# Editing a nanobody against a GCN5-related N-acetyltransferase

The target is a GCN5-related N-acetyltransferase from Tistrella mobilis.

Target sequence: MLAGRLDGRLVASVMAGHDGHRGWLYYVAVDPTCRQQGLGTDIVTAGEDWLRRHGVRKVLLMIRETNTAVKAFYEKVGYQAVPRVVMEKWVSGETGHTNEPA

Starting nanobody, numbered sequentially along the chain: QVQLVESGGGLVQAGGSLRLSCAASGFTVSTNAMRWYRQAPGKEREWVAAIYRTVGFTYYADSVKGRFTISRDNAKNTVYLQMNSLKPEDTAVYYCNVNILIGPGYTEEYWGQGTQVTVSA

Folding the sequences together gives this model.
Amino acid sequence: MLAGRLDGRLVASVMAGHDGHRGWLYYVAVDPTCRQQGLGTDIVTAGEDWLRRHGVRKVLLMIRETNTAVKAFYEKVGYQAVPRVVMEKWVSGETGHTNEPA
Amino acid sequence: QVQLVESGGGLVQAGGSLRLSCAASGFTVSTNAMRWYRQAPGKEREWVAAIYRTVGFTYYADSVKGRFTISRDNAKNTVYLQMNSLKPEDTAVYYCNVNILIGPGYTEEYWGQGTQVTVSA
Repeated sequence: MLAGRLDGRLVASVMAGHDGHRGWLYYVAVDPTCRQQGLGTDIVTAGEDWLRRHGVRKVLLMIRETNTAVKAFYEKVGYQAVPRVVMEKWVSGETGHTNEPA
Repeated sequence: QVQLVESGGGLVQAGGSLRLSCAASGFTVSTNAMRWYRQAPGKEREWVAAIYRTVGFTYYADSVKGRFTISRDNAKNTVYLQMNSLKPEDTAVYYCNVNILIGPGYTEEYWGQGTQVTVSA
């Protein structure tokens, strides 16, 4: 996990993972009380650089299809949407969390 | 045409200080992530420091934390690397680096020519 700090205060974070070939961003968090614009852009770019230093050339992430605001954010940062089928299976129970729409 | 021109390298004794400059043209440093790398003879190029575009988060390689500071002057379109408490192992050619978005999903990487830093014992 990478942390973004202003005057020692944690204001953003990103979780990234890789297999030495492809990288993924999992959790991007920005302090909702912070009014500095561009925190999301900067922490995502820092996550990308961390992945690059580990040999990654392409960075991937997943967004709910209906989340147009998050999609627009990543497009502004330079990502493109690509058609993919995502397959999932619950292999350890979270009883009651079964209705993710397609 | 994107250009990065490093300057400020030289010969310095251990414990000394230098400030490197990276003058940028063809793009704006305040809207791009800017990075310093270095390459010692016979070694791979290694990342040293980065400053990110909007709020200016800074990150450093462990080997230079507390000794080096990356900064920028947006009016001069220039990035700096202040190097203090220099050690012989800091001897390298130092390069400025940027990735610029050129289309959806695509970036292009640019490097300067490098500036030599030599730290004598």

All structures and outcomes here are computed predictions, and no binding has been measured experimentally.

Trial 1. Changing Y to R at position 52, in CDR2, is predicted to be very harmful. The tyrosine lies against D42, T45 and A46 of a target helix and hydrogen-bonds to its D49, whereas the arginine variant cannot be placed reliably on the target. A positive charge might seem suited to these aspartates, but it apparently cannot replace the ring's fit.

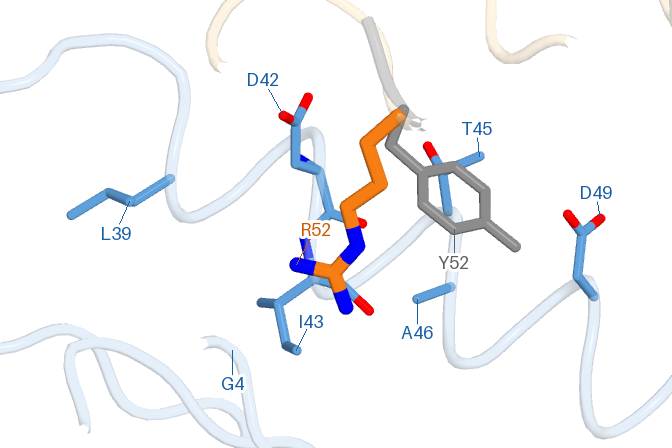
Y to R at position 52, overlaid on the earlier pose, with the old side chain gray, the new one orange and target residues, including D42, T45, A46 and D49, blue. Dashes in these pictures mark polar contacts in a single prediction; the text goes by what most predictions agree on, which may be fewer bonds.

Trial 2. The edit N to Q at position 97, in CDR3, is expected to help, and is carried forward. Both amides only graze the target's R52. Elsewhere, the binder's Y37 gains a hydrogen bond to that arginine while its N99 loses one, and its R53 loses a backbone hydrogen bond to the target's D42. These exchanges do not clearly explain the gain.

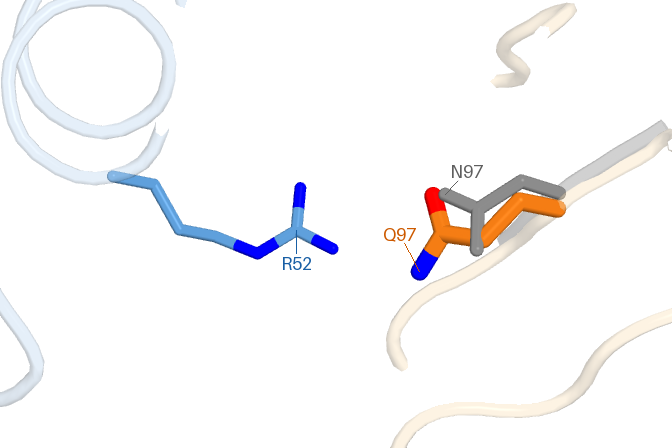
N to Q at position 97, with target R52.

Trial 3. Together, R to K at position 35 in CDR1 and G to D at position 105 in CDR3 are predicted to be very harmful. In the best design so far, R35 forms a salt bridge with the target's D49, and G105 makes a backbone-to-backbone hydrogen bond with the target's G78. The variant has no dependable bound arrangement, and this trial alone cannot separate the two edits.

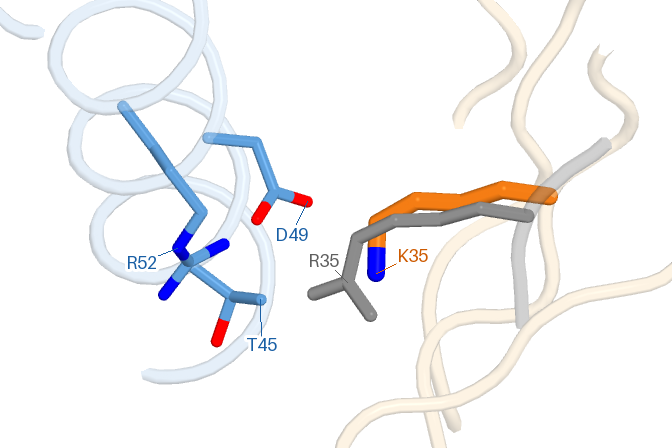
R to K at position 35, with target T45, D49 and R52.

Trial 4. Replacing Y with R at position 59, in CDR2, is expected to hurt badly. The tyrosine rests on the target's helical A46 and hydrogen-bonds to the backbone of A3 on a strand. With arginine, no convincing complex emerges. A flexible, charged side chain is probably a poor match for this small nonpolar surface.

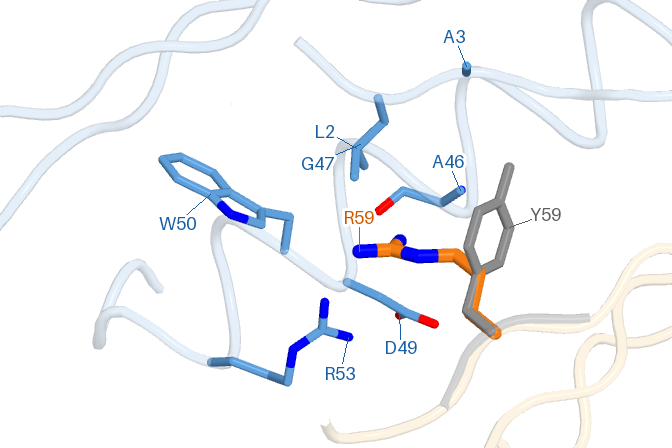
Y to R at position 59, overlaid on the earlier pose, with target L2, A3, A46 and R53.

Trial 5. Alone, R to K at position 35 is predicted to be harmless, though not helpful, so arginine stays. Lysine preserves the packing and salt bridge with the target's D49, although the binder's Y37 and E109 lose their bonds to the target's R52. The loss in trial 3 therefore probably comes from D105, alone or in combination with the lysine.

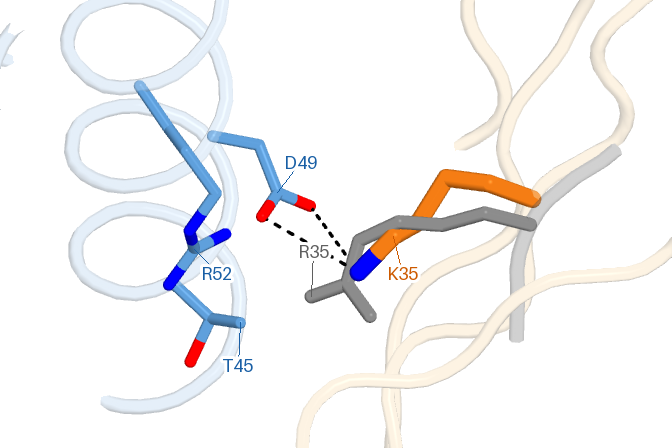
R to K at position 35, beside target T45, D49 and R52.

Trial 6. Changing R to E at position 53, in CDR2, is predicted to be harmless, and the best design so far is unchanged. Glutamate keeps the packing on the target's T41, adds packing and a hydrogen bond at T45, and restores the backbone hydrogen bond to D42. It also puts a negative charge near that aspartate, which may cancel the benefit.

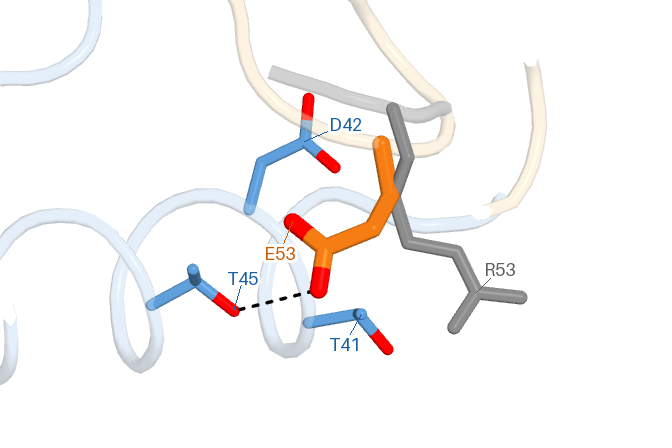
R to E at position 53, with target T41, D42 and T45.

Trial 7. Two CDR3 edits, N to L at position 99 and P to R at position 104, are jointly predicted to be helpful, and both are kept. Leucine lies against the target's R52, which asparagine only brushed. At 104, a backbone hydrogen bond to the target's Q80 gives way to packing on E75, Y79 and Q80 and a salt bridge with E75. The binder's R53 also regains its backbone bond to the target's D42. Either edit could account for the gain.

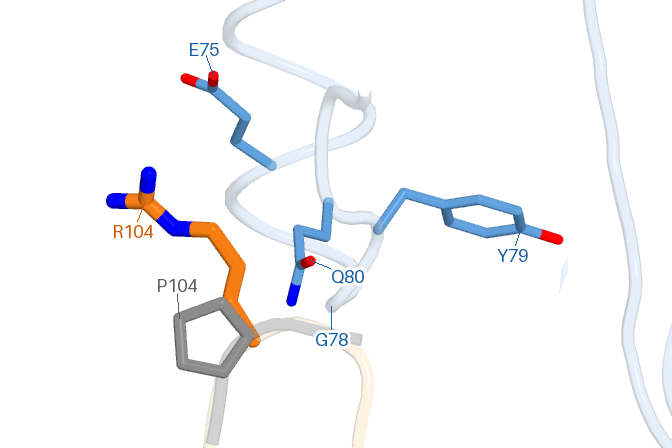
P to R at position 104, with target E75, G78, Y79 and Q80.

Trial 8. Shortening V to A at position 55, in CDR2, is expected to help, and joins the best design so far. Both side chains make only marginal contact with the target's L6, so the contacts offer no direct explanation. The smaller residue may let the loop settle more comfortably.

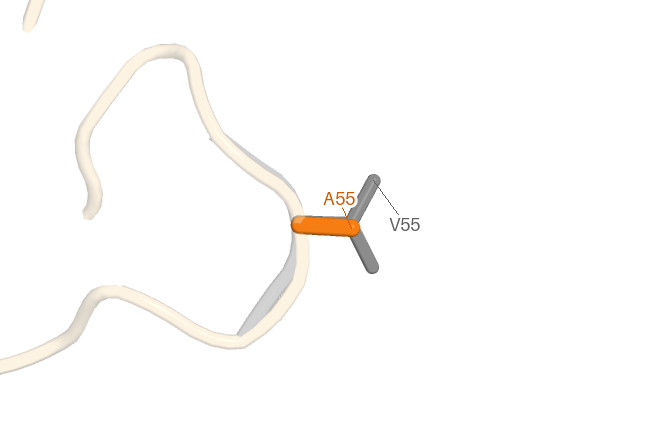
V to A at position 55, with no target residue near enough to draw.

Trial 9. The edit Y to V at position 59 is predicted to be harmful. Tyrosine here covers the target's L2, A3 and A46 and bonds to the A3 backbone, while valine holds no lasting contact. The binder's T54 and F57 also come away from the target's L6. Nonpolar character seems insufficient without the reach of a ring.

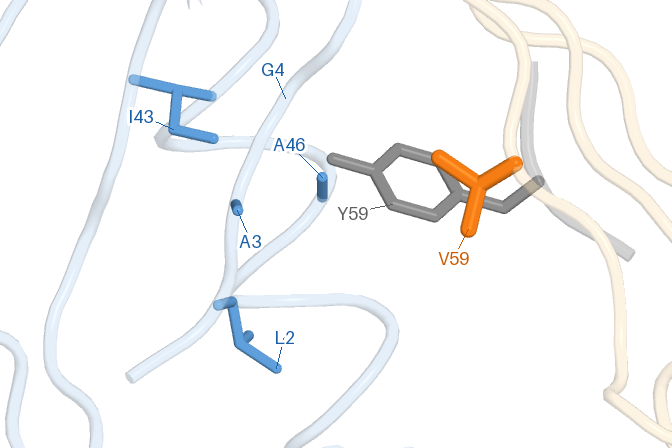
Y to V at position 59, with target L2, A3 and A46.

Trial 10. Replacing G with H at position 105 is predicted to be harmless, and is not adopted. The backbone hydrogen bond to the target's G78 is traded for packing on Q80 in the same loop. Glycine thus appears dispensable, and the trouble in trial 3 may lie with aspartate's charge, since the target's E75 is in this region.

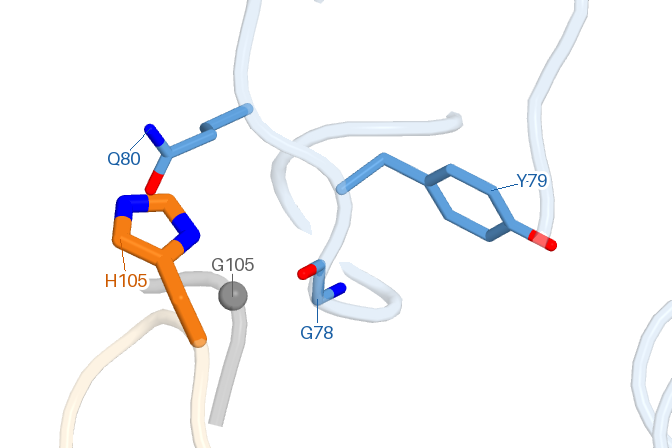
G to H at position 105, with target G78, Y79 and Q80.

Trial 11. Changing Y to F at position 59 is expected neither to help nor to hurt, and tyrosine remains. Phenylalanine gives up the hydrogen bond to the target's A3 and the contact with L2, but still covers A3 and A46, while the binder's F57 picks up the target's V11. Taken with the arginine and valine variants, this suggests that the ring matters more than its hydroxyl.

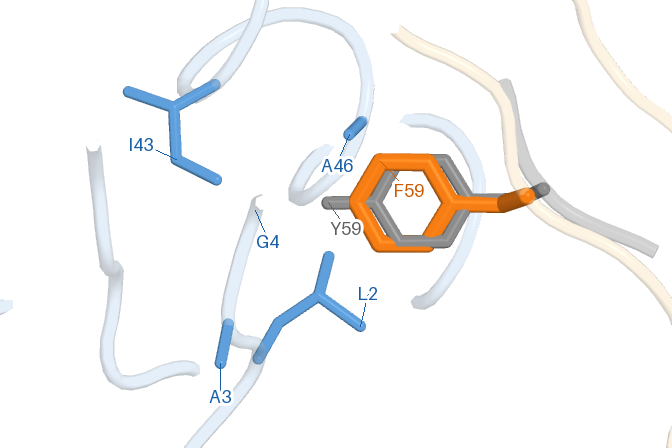
Y to F at position 59, with target L2, A3 and A46.

Trial 12. The edit L to I at position 99 is predicted to be harmless, with no gain to carry forward. Both isomers rest against the target's R52, presumably along its hydrocarbon stem, so the branching seems unimportant.

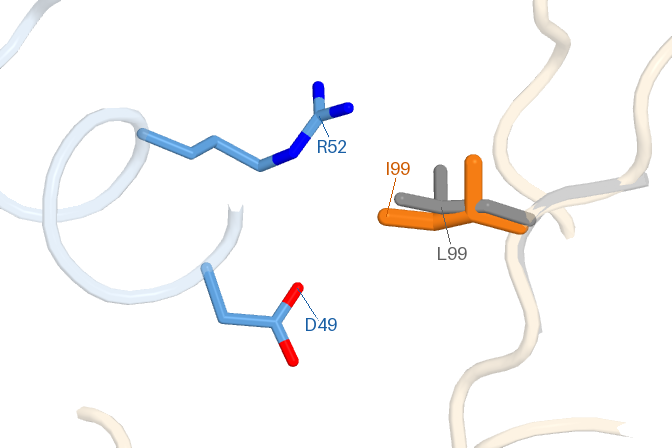
L to I at position 99, with target D49 and R52.

Trial 13. Changing E to S at position 109, in CDR3, is expected to hurt greatly. Glutamate forms a salt bridge with the target's R52, whereas the short, neutral serine makes no persistent contact. The binder's Y37 gains a hydrogen bond to R52 and its R53 meets the target's T41, without compensating. The acid probably matters for balancing the arginine's charge, although the bridge disappears without penalty on the earlier design in trial 5.

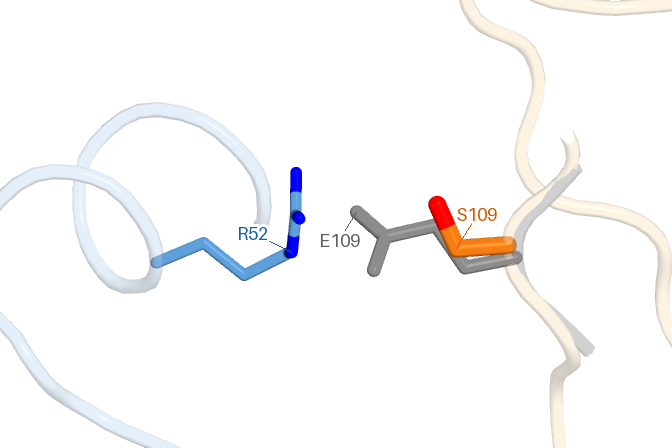
E to S at position 109, with target R52.

Trial 14. Replacing F with L at position 57, in CDR2, is predicted to be very harmful. Leucine touches the same target residues, G4 and L6 on a strand and L39, D42 and I43 on the helix, and adds a backbone hydrogen bond to D42. However, the binder's T54 loses its packing on L6 and L39 and a hydrogen bond to D42, while the binder's A55 takes up contacts with L39 and D42. The larger, flat ring may fill this groove better and hold the loop in position.

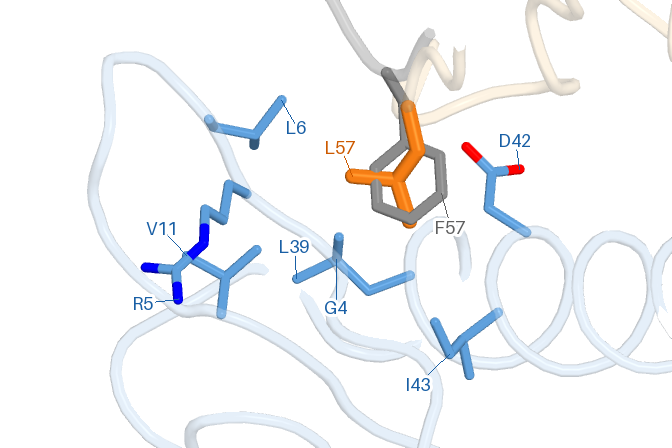
F to L at position 57, with target G4, L6, L39, D42 and I43.

Trial 15. The combination of R to L at position 53 and A to L at position 55 is expected to hurt severely. L53 packs on the target's T41 and D42 in place of a backbone hydrogen bond to D42, and L55 reaches L39 and bonds to D42 through its backbone. The binder's F57 gains contacts too, but its T54 loses L6, L39 and its backbone bond to D42. Added contacts apparently do not repay this rearrangement, which cannot be assigned to either leucine.

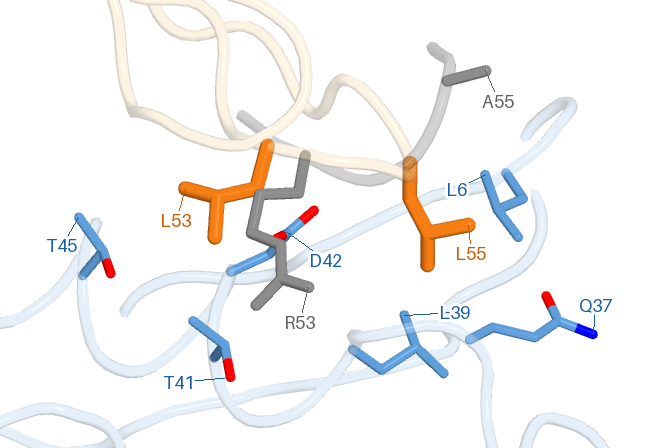
R to L at position 53 and A to L at position 55, with target L6, L39, T41 and D42.

Trial 16. Enlarging Y to W at position 52 is predicted to be very harmful. Tyrosine fits against the target's D42, T45 and A46 with a hydrogen bond to D49, but the tryptophan variant finds no reliable position on the target. With the arginine result, this suggests a site specific to tyrosine's shape and hydroxyl.

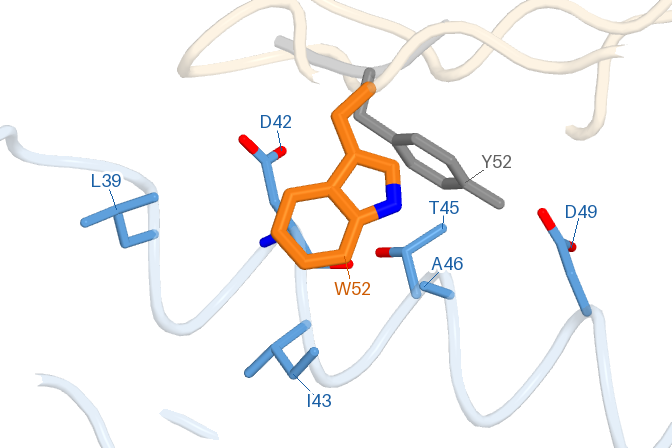
Y to W at position 52, overlaid on the earlier pose, with target D42, T45, A46 and D49.

Trial 17. The edit R to S at position 53 is expected to hurt. Arginine's backbone hydrogen bond to the target's D42 dwindles to a glancing contact with serine. The binder's T54 shifts from the target's L6 and L39 toward G38 and loses a hydrogen bond to D42, which the binder's A55 now engages. Since glutamate is tolerated earlier, a long polar side chain may matter more than its charge.

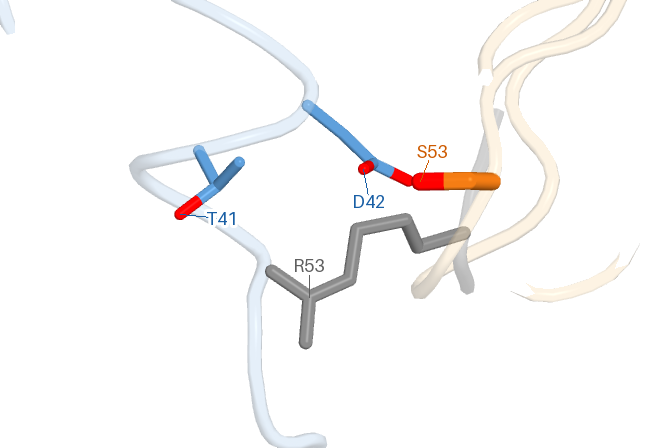
R to S at position 53, with target T41 and D42.

The best design overall comes from trial 8 and carries V to A at position 55, N to Q at 97, N to L at 99 and P to R at 104. It is predicted to bind far better than the starting nanobody, though confidence in its interface is only moderate, and the R104 contacts of trial 7 do not persist in its model.

Final sequence: QVQLVESGGGLVQAGGSLRLSCAASGFTVSTNAMRWYRQAPGKEREWVAAIYRTAGFTYYADSVKGRFTISRDNAKNTVYLQMNSLKPEDTAVYYCQVLILIGRGYTEEYWGQGTQVTVSA

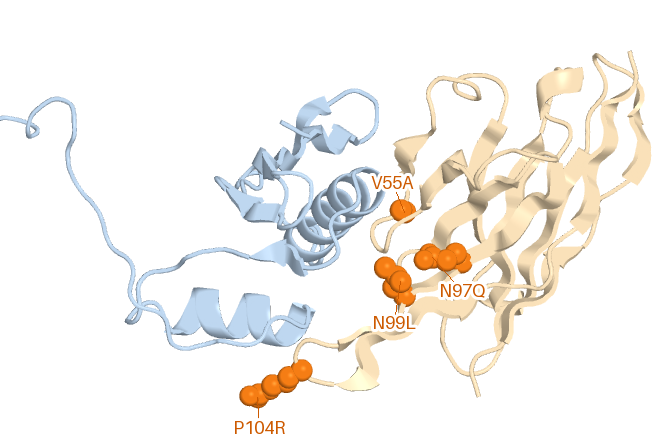
The final complex, with the target pale blue, the binder pale orange and side chains that differ from the start as orange spheres.

The predictions favor a binder that grips the target's helix from L39 to R53, and the adjoining strand, with three aromatic residues in CDR2. These are tyrosine at 52, reaching the target's D49, phenylalanine at 57, in the groove by L6, L39 and I43, and tyrosine or phenylalanine at 59, over A3 and A46. They also favor a long polar residue at 53 and a small one at 55, with the binder's T54 seated against the target's L6, L39 and D42.

Beyond CDR2, the favored binder has arginine or lysine at 35 for the target's D49, and glutamate at 109 with leucine or isoleucine at 99 for the target's R52. Glutamine is preferred to asparagine at 97, arginine at 104 is supported only together with leucine at 99, and 105 accepts glycine or histidine. The predictions argue against arginine or tryptophan at 52, removing the ring at 57 or 59, serine at 53 or 109, paired leucines at 53 and 55, and probably aspartate at 105.